A minibinder for an Arthrobacter response regulator

The surface we are looking at belongs to a response regulator transcription factor from Arthrobacter, possibly just one domain of it. It consists of one face of a helix, a neighbouring loop and the start of another helix, with hydrophobic side chains in the middle and charges around the rim. A 64-residue minibinder covers it with two helices. Every structure and binding effect here is a model's prediction, and none is an experimental finding.

The target sequence: MGTQGRCVVIEEDPDIRGLLCLALSRAGFNVKTESTGAAGVHAVAEDEHVELVTVDVALPDLRGSTVLHALREVSRVPILVISARAEPVDRLTALESGATAYLTKPFRLRELQDLVHTLAPAK

The starting binder: MSLFEILADQGVDLTLAEQALVTLEEFMAQLPKDSPFYKAAKRQYERAKRRYEERLRRRRRRRQ

The binder's first helix runs across the target's Leu19, Leu22 and Leu109 and alongside the loop at Pro106 to Arg108. Its second helix reaches from the target's Arg26 at one end of the patch to Asp15 at the other. Each design we consider is made from the best design so far and compared with it.

Design 1. We begin with A20Y and A41G. The binder's Ala20, in the first helix, rests against the target's Asp15, while Ala41, in the second, only grazes the target's Leu22. Under these replacements, predicted affinity goes down, and we keep the starting design. The model cannot place the variant with confidence, so we have no new contacts to read. A tyrosine ring may be too large for the space beside Asp15, and glycine tends to loosen a helix, but we cannot separate the two effects.

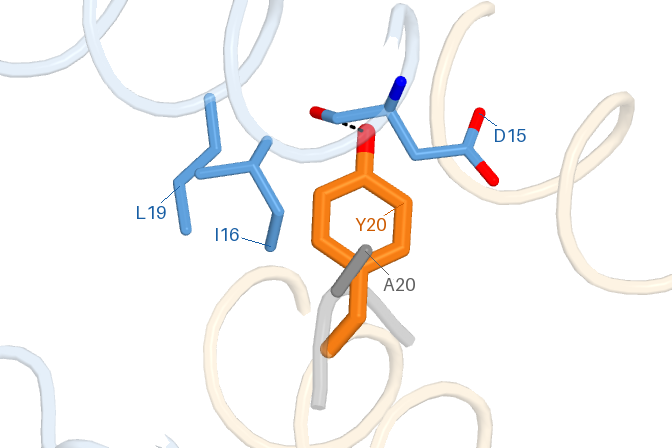
A20Y beside the target's Asp15, Ile16 and Leu19, with the old side chain in gray, the new one in orange and target residues in blue. Each close-up shows one of several predicted models, with close polar atoms joined by dashes; the description keeps to bonds found in a majority of the models.

Design 2. Now consider F27I. The binder's Phe27 sits in the first helix and lies against the target's Leu22, Ala23, Arg26 and Leu109. The variant is predicted to be a far worse binder than the starting design. No reliable bound arrangement emerges. Isoleucine is hydrophobic too, so greasiness alone is evidently not enough. It is shorter and branches right next to the backbone, which probably makes it a poor shape for the space the ring fills.

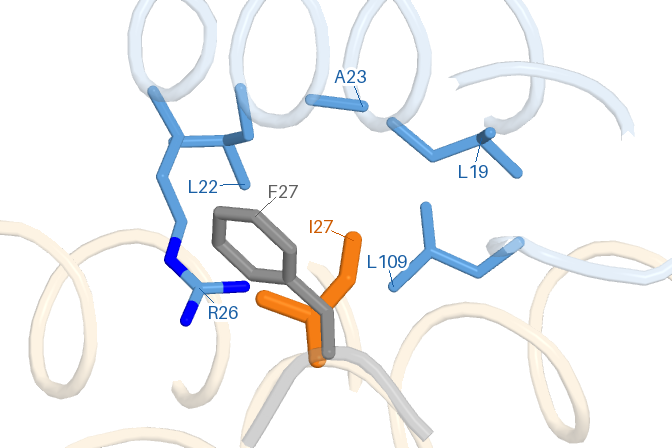
F27I with the target's Leu19, Leu22, Ala23, Arg26 and Leu109.

Design 3. Here we pair L16A with A48R. The binder's Leu16 leans on the target's Asp13 and Lys105 from the first helix, and Ala48 meets the target's Asp15 from the second. In the model, this variant performs far worse than the starting design. Its position on the target is uncertain. You might expect arginine to suit a nearby aspartate, but it may be too long for a spot where alanine already makes contact. Trimming the leucine also removes packing surface, and either replacement could be responsible.

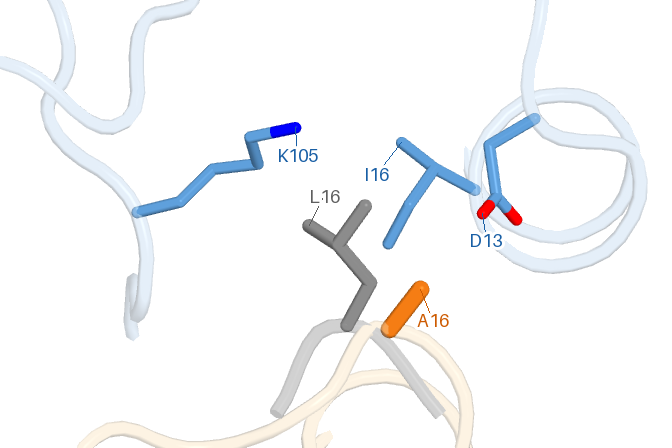
L16A near the target's Asp13, Ile16 and Lys105.

Design 4. The replacement is K39E, a charge reversal in the binder's second helix, where Lys39 has no lasting contact with the target. Predicted binding improves, and this becomes the best design so far. Glu39 does not engage the target either, and the binder's Gln44 actually loses its hydrogen bonds to the backbone of the target's Gly18 and Leu19. The contacts do not explain the gain. One possibility is that an acid helps stabilize a helix so rich in lysine and arginine.

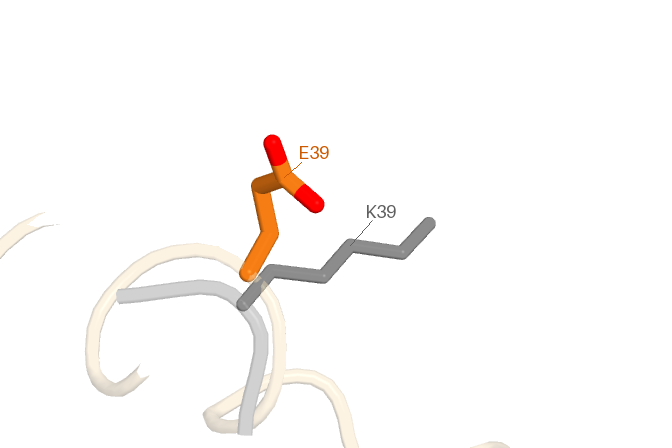
K39E, with no target residue close enough to be drawn.

Design 5. With Glu39 carried forward, we try T23D and F27L. The binder's Thr23, in the first helix, nestles against the target's Leu19 and Leu109 and now hydrogen-bonds to the backbone of Phe107. One turn along, the binder's Phe27 still covers the target's Leu22, Ala23, Arg26 and Leu109. The prediction marks this pair as strongly affinity-lowering. The model finds no convincing way to dock it. Aspartate would put a charge between two leucines, and leucine would shrink the neighbouring hydrophobic contact, but this design alone cannot apportion the loss.

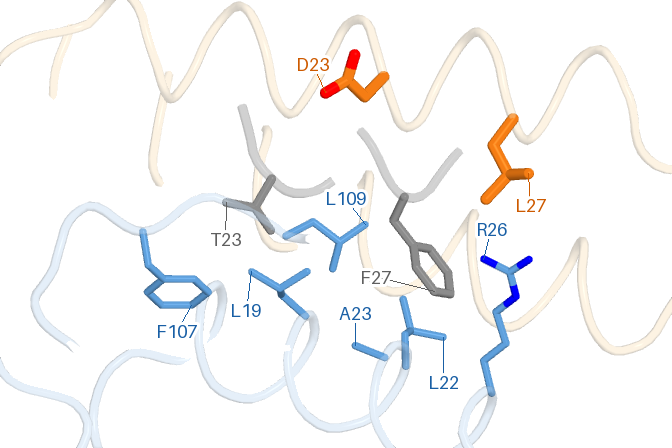
T23D and F27L laid onto the earlier design's pose, with the target's Leu19, Leu22, Ala23, Arg26, Phe107 and Leu109.

Design 6. This time T23D comes with D13R. The binder's own Asp13, in the first helix, makes no consistent contact with the target, whereas Thr23 has its two leucine contacts and its bond to the target's Phe107 backbone. Carrying these replacements, the binder is expected to attach much less firmly. Again, the complex cannot be modelled with confidence. Suspicion falls on the aspartate at position 23, which this design shares with the previous one, though Arg13 could contribute.

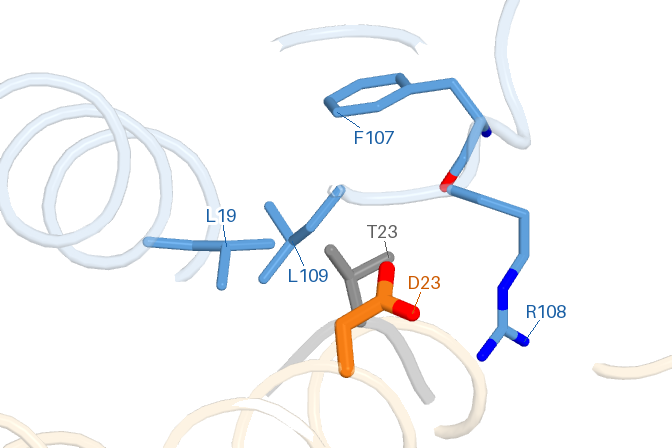
T23D among the target's Leu19, Phe107, Arg108 and Leu109.

Design 7. We move to the binder's second helix for F37Q. Phe37 lies over the target's Ser25 and Arg26, at one end of the patch. Under F37Q, computed affinity goes down. Gln37 keeps no stable hold on the target, and the binder's Gln30 also loses its hydrogen bond to Arg26. An aromatic ring offers an arginine a broad surface to rest against, so the likely reading is that Phe37 both adds packing and helps position Arg26 for Gln30.

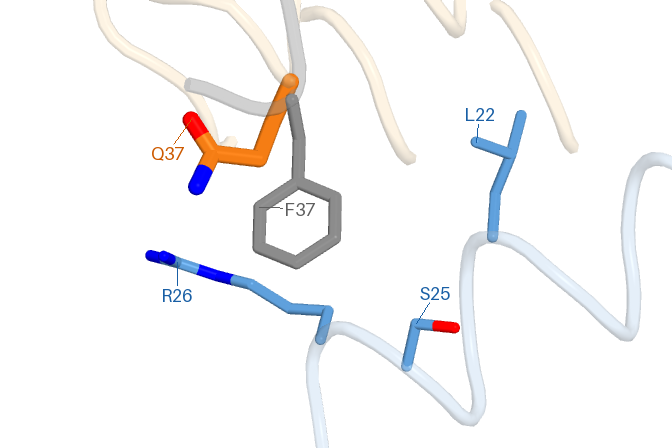
F37Q near the target's Leu22, Ser25 and Arg26.

Design 8. Next come L3F and F37E. The binder's Leu3, near the start of the first helix, has no regular target contact, and Phe37 is the ring over the target's Ser25 and Arg26. The variant is modelled as a worse binder than the best design so far. Phe3 stays clear of the target, Glu37 only brushes Arg26, and the bond from the binder's Gln30 to Arg26 disappears again. The resemblance to F37Q suggests that an opposite charge does not make up for the ring, although L3F is not tested separately.

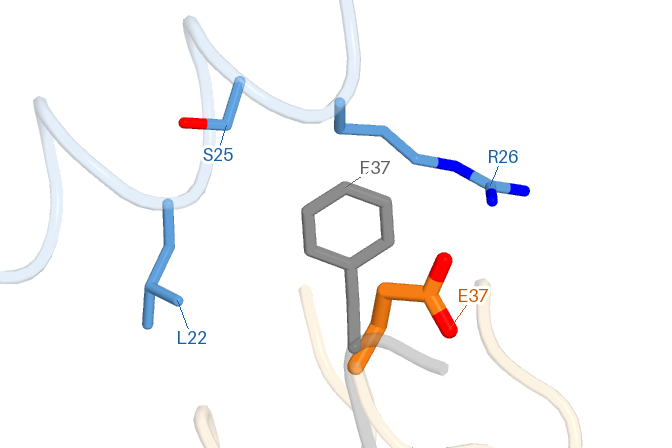
F37E near the target's Leu22, Ser25 and Arg26.

Design 9. Now we combine F27L and F37Q. Both of these binder phenylalanines touch the target's Arg26, with Phe27 also reaching Leu22, Ala23 and Leu109, and Phe37 reaching Ser25. This variant is predicted to perform about on par with the best design so far, which we retain. Leu27 keeps Leu22 and Leu109 but gives up Ala23 and Arg26, and Gln37 remains disengaged. Meanwhile, the binder's Phe4 picks up a contact with the target's Arg108. That may compensate, but it is not clear why the pair fares better than F37Q alone. Neither ring is indispensable in every setting, and leucine may fit position 27 in a way isoleucine cannot.

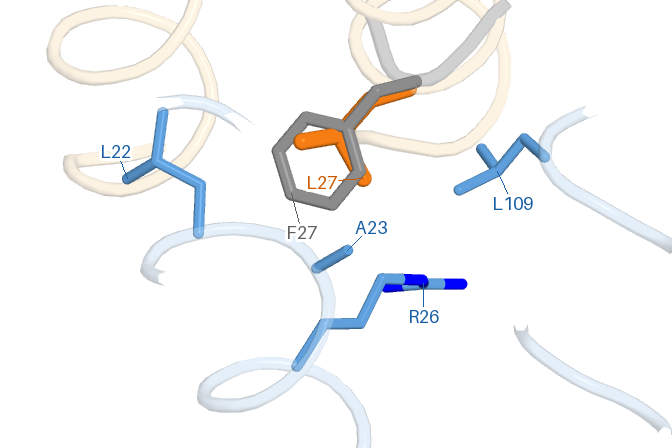
F27L with the target's Leu22, Ala23, Arg26 and Leu109.

Design 10. The replacements are F4V and A41V. The binder's Phe4, early in the first helix, makes only glancing contact with the target's Pro106, and Ala41 is just within reach of the target's Leu22. Predicted binding is greatly weakened. There is no trustworthy pose to inspect, and such light contacts hardly explain so large a loss. Valine is a poor helix former, and either replacement might disturb how the binder's two helices fit together.

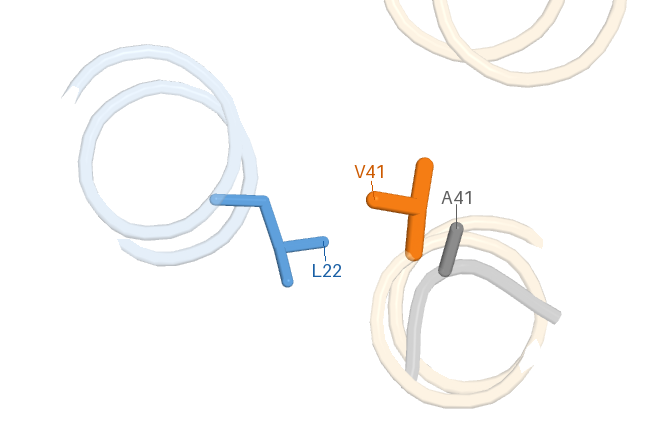
A41V laid onto the earlier design's pose, beside the target's Leu22.

Design 11. Here we have A48S alone, at the second-helix position where the binder's alanine touches the target's Asp15. The model rates it as roughly affinity-preserving, and we do not carry it forward. Ser48 keeps the packing and adds a hydrogen bond to Asp15. Why no clear gain? An exposed aspartate already bonds well with water, so exchanging water for a serine hydroxyl may bring little net benefit.

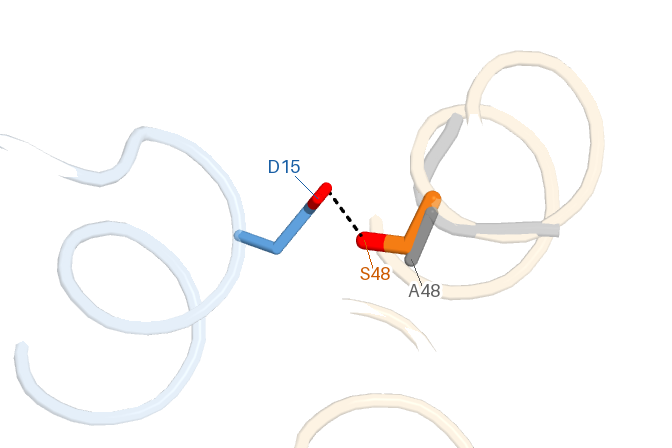
A48S next to the target's Asp15.

Design 12. We now take T23D by itself. Recall that the binder's Thr23 touches the target's Leu19 and Leu109 while bonding to the Phe107 backbone. With this replacement, the binder is expected to attach far less firmly. The model cannot settle on a complex, so this one change is enough to produce the kind of loss we saw in designs 5 and 6. Threonine offers a methyl group for the leucines and a hydroxyl for the backbone. Aspartate offers neither, and burying its charge is probably costly.

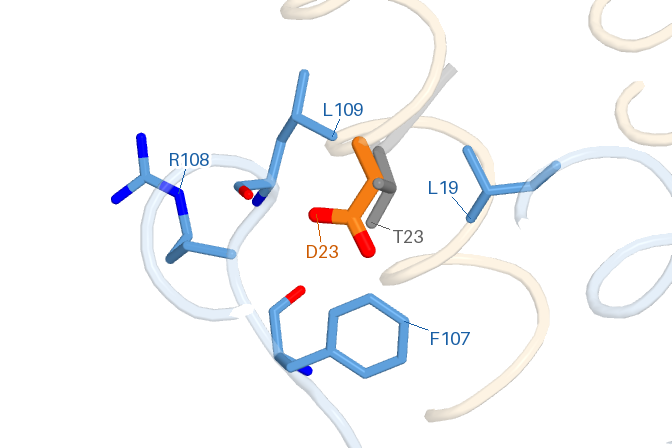
T23D laid onto the earlier design's pose, with the target's Leu19, Phe107, Arg108 and Leu109.

Design 13. Further along the first helix, we try E26F. The binder's Glu26 forms a salt bridge with the target's Arg108, hydrogen-bonds to the backbone of Leu109 and also rests against that leucine. Under E26F, predicted affinity drops sharply. No dependable pose is found. Phenylalanine could in principle lie against a leucine, but it can make neither polar interaction, and it may leave a target backbone group covered without a partner.

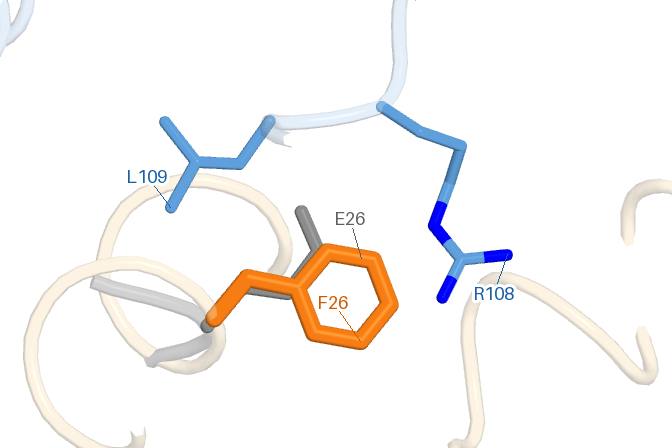
E26F laid onto the earlier design's pose, beside the target's Arg108 and Leu109.

Design 14. This design brings in E46R and R59Y. Both positions are in the binder's second helix, and neither Glu46 nor Arg59 has a persistent target contact. The variant is a better predicted binder, so it becomes the best design so far and both replacements stay. Arg46 and Tyr59 also remain off the interface. Any benefit is presumably indirect, perhaps through the binder's own fold or charge distribution, and we cannot say which replacement provides it.

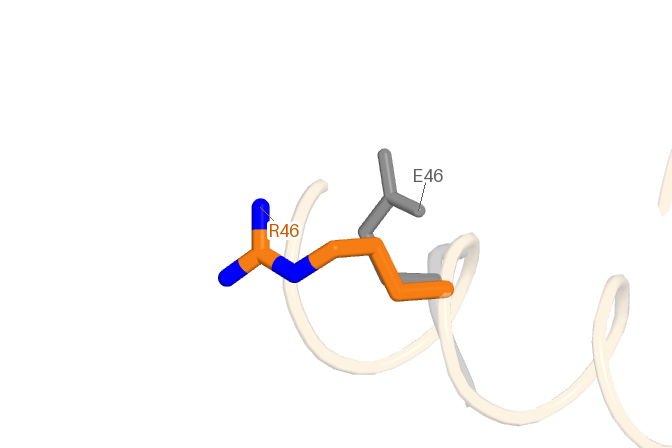
E46R, with no target residue near enough to be drawn.

Design 15. On that background we make F4E and L31Y. The binder's Phe4 now sits against the target's Pro106, and Leu31, in the loop between the binder's helices, touches the target's Arg26. In the model, the variant performs far worse than the best design so far. Glu4 loses hold of the target. Tyr31 keeps the Arg26 contact and adds a hydrogen bond to it, and the binder's Gln44 regains its bonds to the backbone of the target's Gly18 and Leu19. So extra hydrogen bonds do not guarantee a better design. Losing the ring at position 4 is a plausible cause, consistent with design 10, but neither design isolates it.

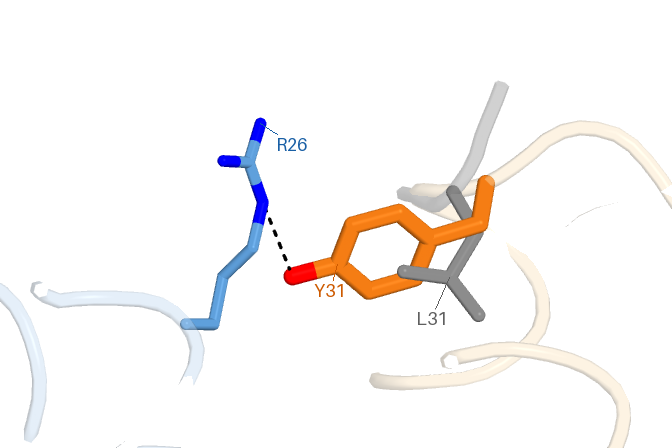
L31Y beside the target's Arg26.

Design 16. We pair A20V with A48S. These two binder alanines, one on each helix, both touch the target's Asp15. Predicted binding improves, and we keep both replacements. Val20 touches Asp15 and extends to the target's Ile16, while Ser48 hydrogen-bonds to Asp15. Nearby, the binder's Leu16 gains the target's Pro106, and the binder's Gln19 gives up its contacts with the target's Ile16 and Phe107. Since A48S alone changed little on an earlier background, valine is the likelier contributor, though the two may cooperate. A modest enlargement seems to fill a space that the tyrosine of design 1 may have overfilled.

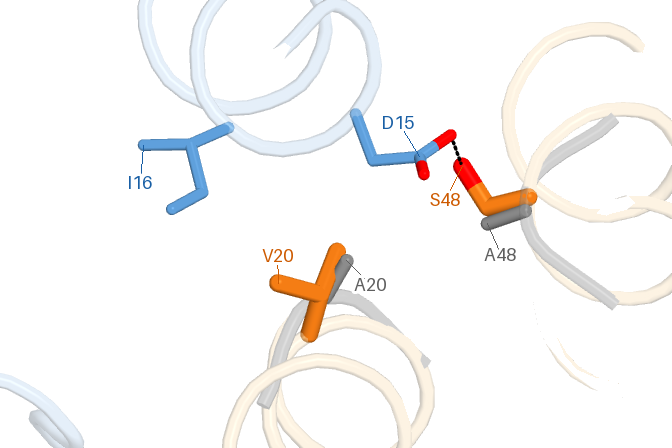
A20V and A48S with the target's Asp15 and Ile16.

Design 16 is the best overall. It carries A20V, K39E, E46R, A48S and R59Y, has a confidently modelled interface, and is predicted to bind far better than the starting design.

The final binder: MSLFEILADQGVDLTLAEQVLVTLEEFMAQLPKDSPFYEAAKRQYRRSKRRYEERLRRYRRRRQ

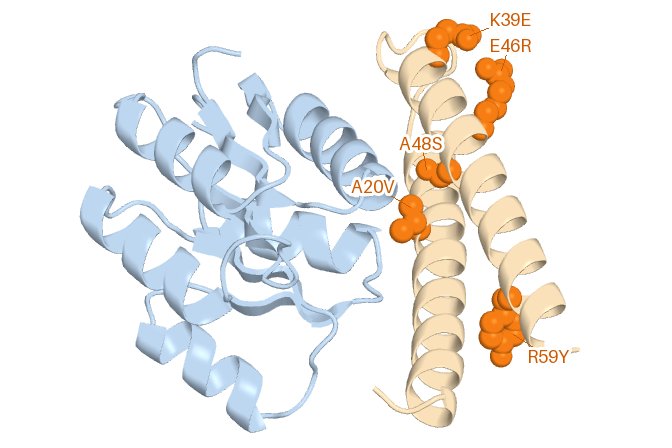
The final complex, with the target in pale blue, the binder in pale orange and side chains that differ from the start as orange spheres.

So what does this target want from a binder? At the centre, the predictions favor threonine at binder position 23, between the target's Leu19 and Leu109, and glutamate at 26, meeting the target's Arg108 and Leu109 backbone. Beside them they favor phenylalanine at 27 over the target's Leu22 and Leu109, with leucine tolerated in one combination. Around the target's Arg26, the preferred design has an aromatic ring at binder position 37, supported by Gln30 and Leu31.

At the acidic end, the predictions favor compact side chains against the target's Asp15: valine at binder position 20, which also reaches Ile16, and serine or alanine at 48. The binder's Arg51 and Arg55 form salt bridges with the target's Asp15 and Asp13, respectively, though neither arginine is varied. Keeping the binder's Phe4, Leu16 and Ala41 looks prudent, on the evidence of paired replacements only.

The predictions argue most clearly against aspartate at binder position 23, phenylalanine at 26 and isoleucine at 27, and more tentatively against polar residues at 37 and bulky ones at 20 or 48. They also favor attention to the second helix away from the interface, where replacements improve modelled binding without any steady contact with the target.